The target is a DUF2293 domain-containing protein from Thiocapsa bogorovii, possibly just one domain of it. The binding site is made mostly of β-strands and their adjoining loops, and the binder is a nanobody (VHH).

Target sequence: MNKEANKIKSDLKVFITTRESSCGECGEDLGRKAWITLEKDRGALCLSCADLDHLVFLPSGDAALTRRARKYSMLSAVVLKWSRARKRYERQGLLVEDQALEQAERECLADSEVRARRKNER

Starting nanobody: QVQLQESGGGLVQPGGSLRLSCAASGFTVSTTLMGWFRQAPGKEREFVAASLQILGDTNYADSVKGRFTISTDNAKNTVYLQMNSLNSGDTAVYYCAAADVLDIDDDQSEDDYYWGQGTQVTVSS

In silico complex, binder last:
Amino acid sequence: MNKEANKIKSDLKVFITTRESSCGECGEDLGRKAWITLEKDRGALCLSCADLDHLVFLPSGDAALTRRARKYSMLSAVVLKWSRARKRYERQGLLVEDQALEQAERECLADSEVRARRKNER
Amino acid sequence: QVQLQESGGGLVQPGGSLRLSCAASGFTVSTTLMGWFRQAPGKEREFVAASLQILGDTNYADSVKGRFTISTDNAKNTVYLQMNSLNSGDTAVYYCAAADVLDIDDDQSEDDYYWGQGTQVTVSS
């Protein structure tokens, strides 16, 4: 099966750790439940060294909001955590640019207001 | 080029112990999702253990928890499966597997893993 055909658009990946680790660039202790990216030459990087620390977290749950935020964001990352129950990495949400999230929220609110108005005008 | 070479299989008595090794080349085991799977004759391949060392994630199938331990030797770029208290239900071909977590999508398939050739473990009295 062709991985490219099944792939959601290639995003950077951020992992939530379960062990203490150190950043491969700055050497800072990351502790448990740190958010890191993996780089093959440097290992784990903290979000600051990966230039991802300016992004905001949008948890999974609202498909329309997530789709819009990802669409408007120049830089995004998928946040992953190992699921012991499902024996796989599972998406926790998305890191996106603050302005992209704000735009997506405005559009979702506009849609909600339109739907509410139509319901009231029955 | 990614290569996985299992070794350490063999014949062992019930209650015995065995350590499997998986020597890896073409990638670094500490930053790769490393797994052990097994397949008994006439059965589907089943998950045994997985580790992503840099994240501190280790996971075991319920049937082996407490008896099997996955570990790594980073200097040798090698992953191990220590198997204790073996029983006849553990008889299978054991496969080392590797997946690059940077390429894993939400709907993962067997094509997301590189597989070794397998090593036979036989538990018999």
């Amino acid at each position: 099966m062709n991985k490219e055909a099944n792939k959601i658009k290639s995003d950077l990946k951020v992992f939530i750790t379960t062990r203490e680790s150190s950043c491969g660039e700055c050497g800072e202790d990351l502790g448990r439940k740190a958010w890191i990216t993996l780089e093959k030459d440097r290992g784990a990087l903290c979000l600051s060294c990966a230039d991802l620390d300016h992004l905001v977290f949008l948890p999974s749950g609202d498909a329309a909001l997530t789709r819009r935020a990802r669409k408007y964001s120049m830089l995004s990352a998928v946040v992953l955590k190992w699921s012991r129950a499902r024996k796989r990495y599972e998406r926790q949400g998305l890191l996106v640019e603050d302005q992209a999230l704000e735009q997506a929220e405005r559009e979702c609110l506009a849609d909600s207001e339109v739907r509410a108005r139509r319901k009231n005008e029955r | 080029q990614v290569q996985l070479q299992e070794s350490g299989g063999g014949l062992v008595q019930p209650g015995g112990s065995l350590r499997l090794s998986c020597a890896a080349s073409g990638f670094t085991v500490s930053t790769t999702l490393m797994g052990w799977f097994r397949q008994a004759p006439g059965k589907e391949r089943e998950f045994v253990a997985a580790s992503l060392q840099i994240l501190g994630d280790t996971n075991y199938a319920d049937s082996v928890k407490g008896r099997f331990t996955i570990s790594t030797d980073n200097a040798k770029n090698t992953v191990y499966l220590q198997m204790n208290s073996l029983n006849s239900g553990d008889t299978a071909v054991y496969y080392c597997a590797a997946a690059d977590v940077l390429d894993i999508d939400d709907d993962q398939s067997e094509d997301d893993y590189y597989w070794g050739q397998g090593t036979q473990v036989t538990v018999s009295s």

Numbering runs sequentially along each chain, not by an antibody scheme. All structures and binding effects here are computed, and none has been measured. Each step makes one change to the parent, the best design up to that point.

## Step 1: Ile104→Lys

The binder's Ile104, in CDR3, grazes the target's Lys13. Compared with the parent, Ile104→Lys produces looser predicted binding. The variant cannot be placed reliably on the target. A positive charge near Lys13, together with the loss of a nonpolar side chain, is a plausible cause.

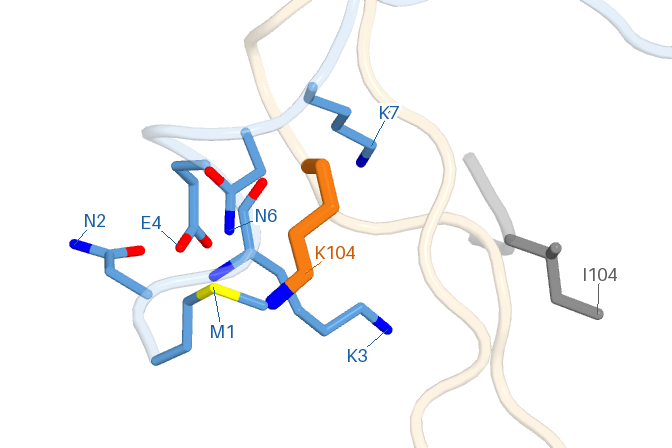
Ile104→Lys laid onto the parent's pose, with the old side chain gray, the new one orange and target residues, including Lys3, Glu4 and Lys7, blue. Here and below, any dashes link polar atoms that lie close in one sampled model; the text follows the consensus of the predictions, so the two can differ.

## Step 2: Asp103→Tyr

Asp103, also in CDR3, has no lasting contact with the target. As a variant of the parent, Asp103→Tyr is predicted to be about as effective a binder. Tyrosine finds no steady partner either, which probably explains the tolerance, although some contacts shift elsewhere.

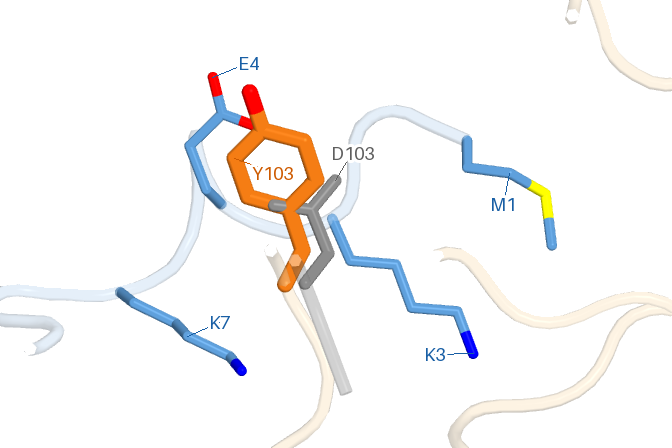
Asp103→Tyr with the target's Met1, Lys3, Glu4 and Lys7.

## Step 3: Gln53→Glu

Gln53 in CDR2 only brushes the target's Arg19. Gln53→Glu leaves the binder's modelled hold tighter than the parent's. The backbone of Glu53 now hydrogen-bonds to Arg19, while the binder's Asn59 loses its bonds to the target's Trp82 and Arg84. A negative charge likely suits the neighboring arginine. Glu53 is carried forward.

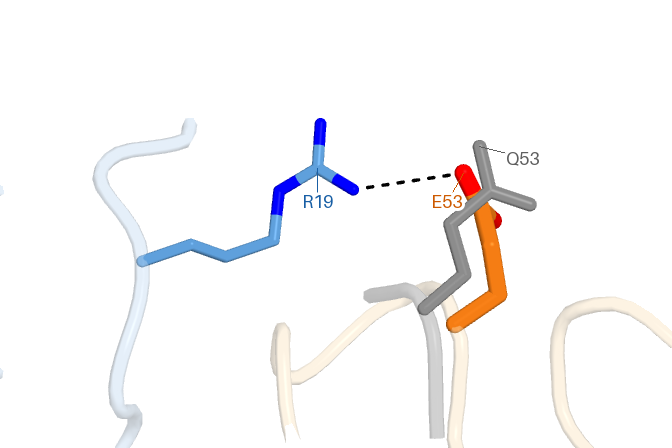
Gln53→Glu beside the target's Arg19.

## Step 4: Leu52→Ser

Leu52 in CDR2 rests against the target's Tyr89. Leu52→Ser produces much looser predicted binding than the parent shows. No dependable pose emerges. Serine may be too short to fill the space beside Tyr89 or to support the loop.

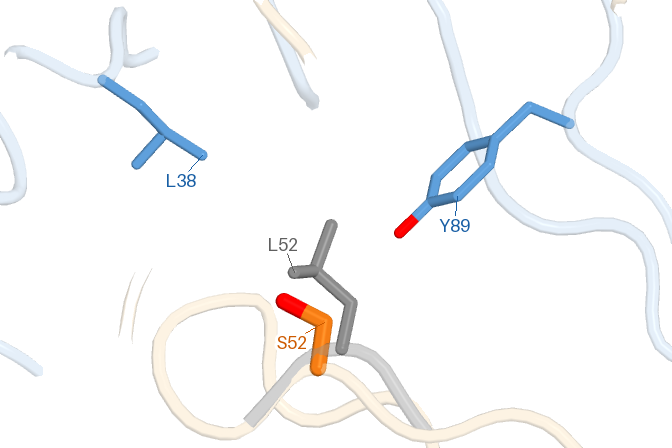
Leu52→Ser with the target's Leu38 and Tyr89.

## Step 5: Leu52→Gln

The same leucine, lying against the target's Tyr89, becomes glutamine. This variant is predicted to be a stronger binder than the parent. Gln52 makes only light contact with the target's Leu38 and Tyr89, and the binder's Asn59 regains its hydrogen bond to Trp82. Set beside serine, this suggests that size matters more here than being nonpolar, though the contacts do not fully explain the gain. Gln52 is kept.

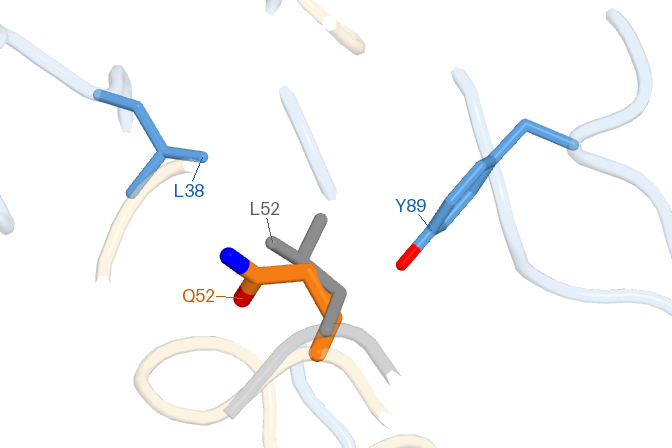
Leu52→Gln with the target's Leu38 and Tyr89.

## Step 6: Leu55→Ile

Leu55 in CDR2 nestles among the target's Phe15, Ile36, Leu38 and Tyr89, and its backbone pairs with that of Thr18 and Arg19. Leu55→Ile loosens the predicted hold relative to the parent. Isoleucine keeps Phe15 and the bonding to Thr18 but loses the rest. Branching closer to the backbone probably fits this hydrophobic patch less well.

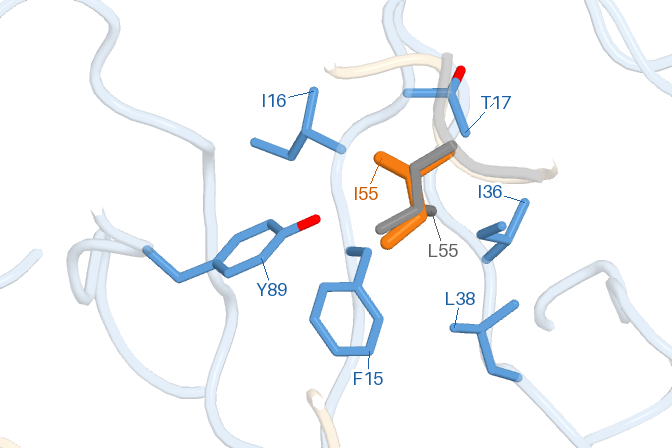
Leu55→Ile among the target's Phe15, Ile36, Leu38 and Tyr89.

## Step 7: Asp57→Asn

Asp57 in CDR2 hydrogen-bonds to the target's Thr18 and Tyr89 and lies against Trp82 and Tyr89. Compared with the parent, Asp57→Asn produces far looser binding in the prediction. The complex has no trustworthy arrangement. Since the shape hardly changes, the site likely needs the carboxylate, which accepts hydrogen bonds more strongly than an amide.

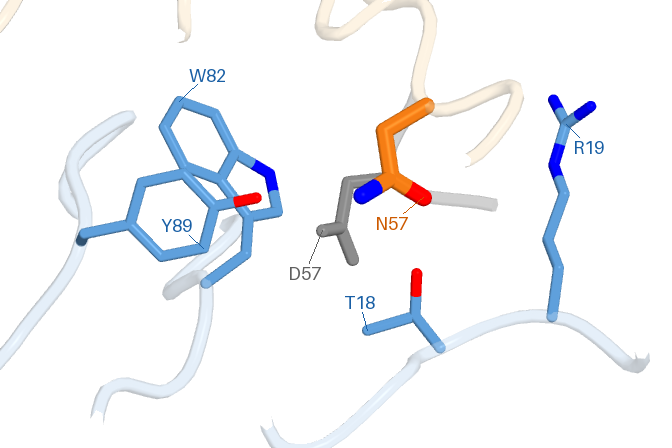
Asp57→Asn with the target's Thr18, Arg19, Trp82 and Tyr89.

## Step 8: Ile104→Thr

In the current parent, Ile104 lightly touches the target's Lys13 and Tyr89. The Ile104→Thr variant is expected to be a weaker binder. The pose shifts: the backbone of Thr104 bonds to the target's Arg70, CDR1 meets Leu38, Glu39 and Lys40, and CDR2 loses bonds to Thr18 and Arg19. Together with the lysine result, this suggests that nonpolar bulk here helps seat the binder.

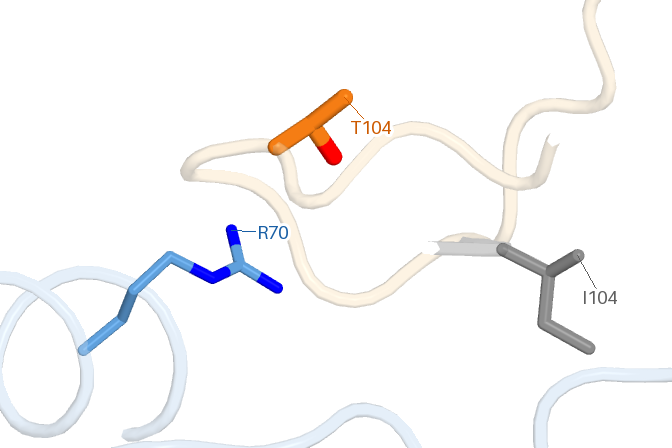
Ile104→Thr near the target's Arg70, with the parent laid onto the new pose.

## Step 9: Thr32→Tyr

Thr32 in CDR1 makes no consistent contact with the target. Thr32→Tyr leaves the computed hold tighter than the parent's. Tyr32 just reaches the target's Lys40, and the binder's Ile104 settles against Tyr89, while a salt bridge that Glu53 makes with the target's Arg19 in the parent disappears. The ring touches so little that its benefit may be indirect, perhaps through steadying the loops. Tyr32 is carried forward.

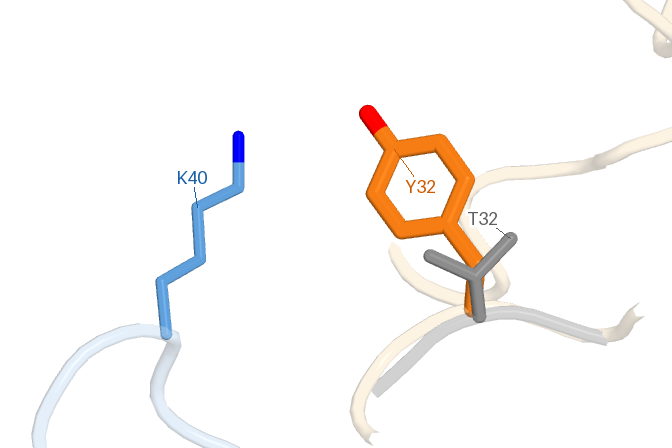
Thr32→Tyr beside the target's Lys40.

## Step 10: Gly56→Ala

Gly56 in CDR2 skims the target's Thr18 and Arg19. Against the parent, Gly56→Ala produces much looser predicted binding. Alanine presses on Arg19, and the binder's Glu53 and Leu55 lose their backbone bonds to that loop, which added CDR3 contacts do not offset. The turn probably needs glycine's small size or its unusual backbone freedom.

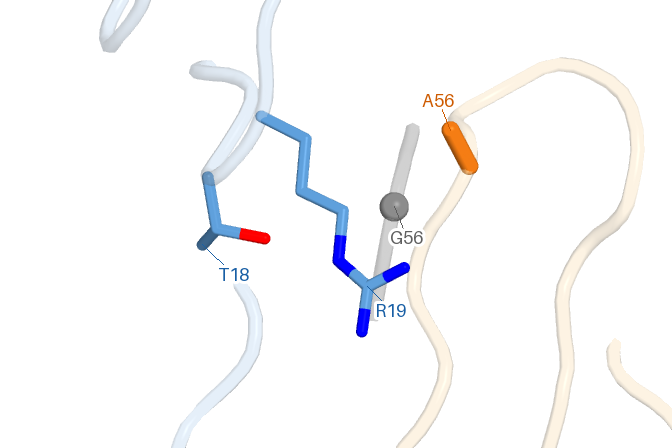
Gly56→Ala with the target's Thr18 and Arg19.

## Step 11: Gln108→Trp

Gln108 in CDR3 lies along the target's Arg88 and Tyr89 and hydrogen-bonds to the Tyr89 backbone. Gln108→Trp is modelled as roughly as effective a binder as the parent. Tryptophan covers the same residues and bonds to Arg88 through its own backbone. The binder's Ile104 gains the target's Leu80, but other contacts lapse, including the salt bridge from the binder's Asp100 to Lys40. Gains and losses appear to cancel.

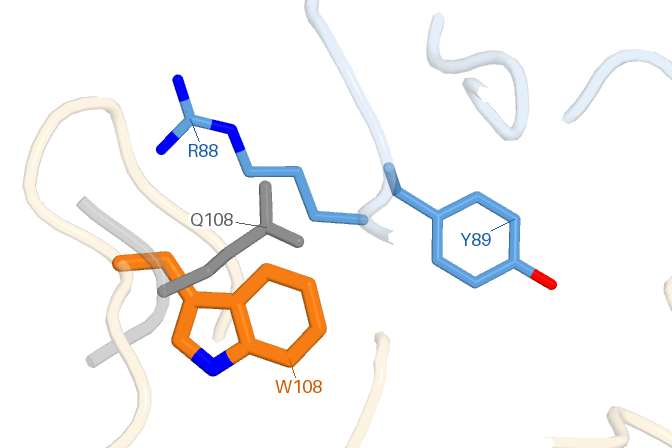
Gln108→Trp with the target's Arg88 and Tyr89.

## Step 12: Leu33→Thr

Leu33 in CDR1 sits against the target's Trp82 and Tyr89. Leu33→Thr leaves the predicted hold far looser than the parent's. Threonine hardly reaches Tyr89 and loses Trp82, which also loses its bond from the binder's Asn59. The smaller, more polar side chain probably leaves these aromatic rings poorly covered.

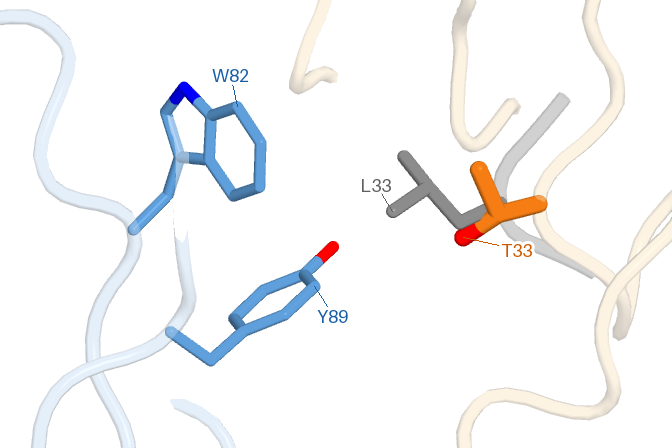
Leu33→Thr with the target's Trp82 and Tyr89.

## Step 13: Asn59→Tyr

Asn59 in CDR2 hydrogen-bonds to the target's Trp82 and leans on both Trp82 and Arg84. Compared with the parent, Asn59→Tyr produces looser modelled binding. Tyrosine contacts Trp82 and Lys87 but gives up the hydrogen bond and the contact with Arg84. Those losses seem to outweigh the return of the salt bridge between the binder's Glu53 and Arg19.

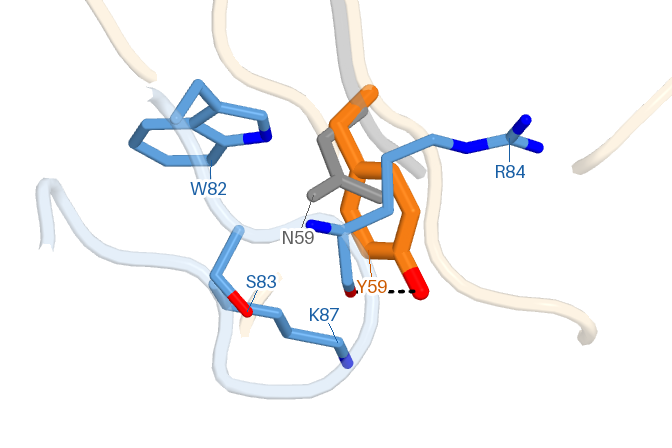
Asn59→Tyr with the target's Trp82, Arg84 and Lys87.

## Step 14: Asp103→Glu

Asp103 in CDR3 now grazes the target's Lys13. As a variant of the parent, Asp103→Glu is predicted to bind about equally well. Glutamate makes the same faint contact. As the tyrosine result also suggests, this side chain probably contributes little.

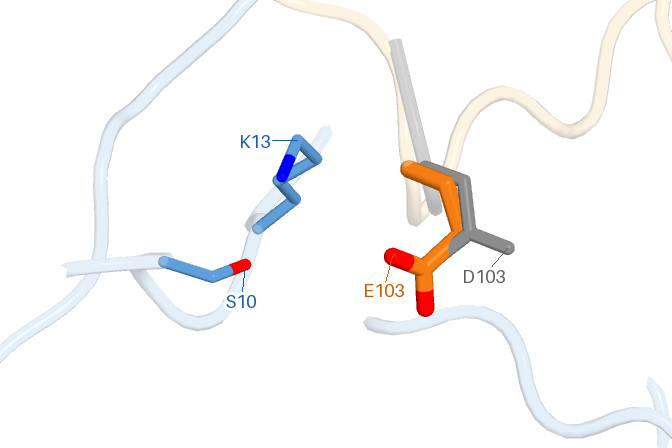
Asp103→Glu with the target's Ser10 and Lys13.

## Step 15: Asn59→Gln

Asn59, which bonds to the target's Trp82 and touches Arg84, is lengthened to glutamine. The change leaves the predicted hold much as it is in the parent. Gln59 keeps the Trp82 hydrogen bond and adds one to the Arg84 backbone, while CDR3 contacts rearrange. The contrast with tyrosine suggests that an amide able to bond to Trp82 matters more than its exact length.

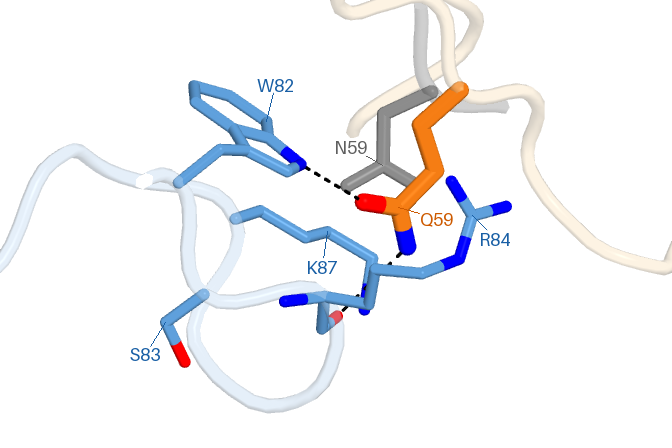
Asn59→Gln with the target's Trp82, Ser83 and Arg84.

## Step 16: Gly56→Phe

Gly56, in light contact with the target's Thr18 and Arg19, becomes phenylalanine. Relative to the parent, this produces far looser computed binding. The ring lies against Arg19, and the binder's Glu53 and Leu55 lose the same backbone bonds as with alanine. Small and large side chains both disrupt the pairing, so the position likely has no room for either.

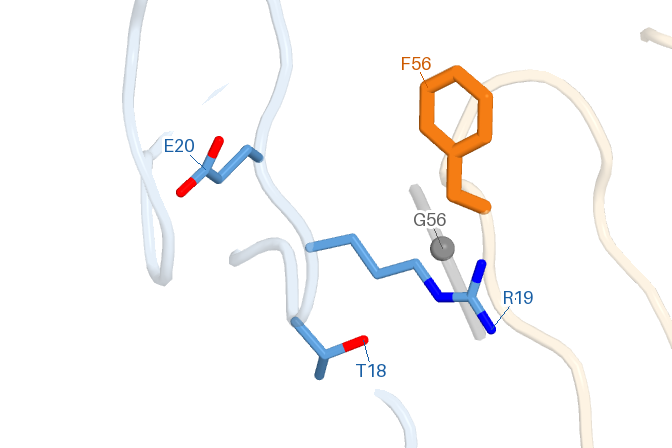
Gly56→Phe with the target's Thr18, Arg19 and Glu20.

## Step 17: Tyr32→Asp

Tyr32 in CDR1 makes slight contact with the target's Lys40. The Tyr32→Asp variant is predicted to be a weaker binder than the parent. Aspartate forms a salt bridge with Lys40, but the binder's Ile104 comes away from Tyr89. Both threonine and aspartate lack that contact, which supports an indirect role for the ring.

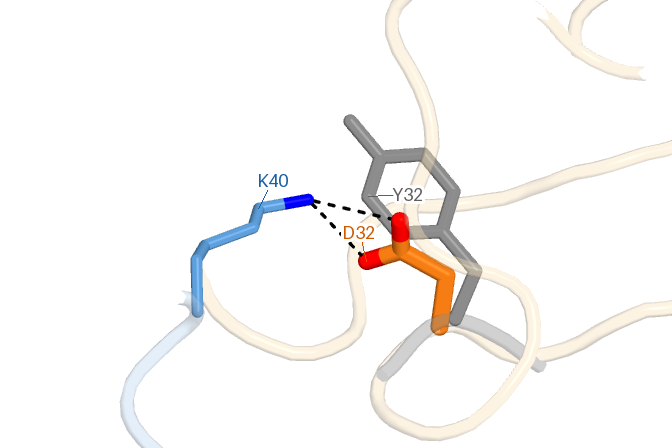
Tyr32→Asp beside the target's Lys40.

## The resulting design

The best design carries Thr32→Tyr, Leu52→Gln and Gln53→Glu. It is predicted to bind far better than the starting nanobody, with a confidently modelled interface.

Final nanobody: QVQLQESGGGLVQPGGSLRLSCAASGFTVSTYLMGWFRQAPGKEREFVAASQEILGDTNYADSVKGRFTISTDNAKNTVYLQMNSLNSGDTAVYYCAAADVLDIDDDQSEDDYYWGQGTQVTVSS

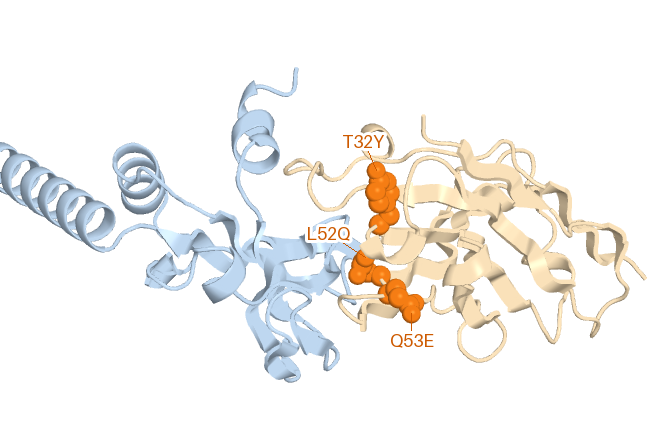
The whole final complex, with the target pale blue, the binder pale orange and the side chains that differ from the start as orange spheres.

## What the target wants

The predictions favor nonpolar cover for the target's Phe15, Ile36, Leu38, Trp82 and Tyr89. On the binder, that means leucine at 33 and 55 and isoleucine at 104. They also favor close backbone pairing between CDR2 and the target's Thr18 and Arg19, with glutamate at binder position 53, glycine at 56 and aspartate at 57.

Binder position 52 does best with glutamine, 59 with an amide that bonds to the target's Trp82, and 32 with tyrosine. Positions 103 and 108 tolerate the replacements tried. The binder's Val101 and Leu102 add hydrophobic contact, and its Asp100 and Asp106 pair with the target's Lys40 and Arg91, but these positions are untested.

The predictions argue against any side chain at binder position 56, a neutral amide at 57, small residues at 33 or 52, isoleucine at 55, tyrosine at 59, and lysine or threonine at 104. A new salt bridge or ring contact is not expected to help if it costs the packing and hydrogen bonds already in place.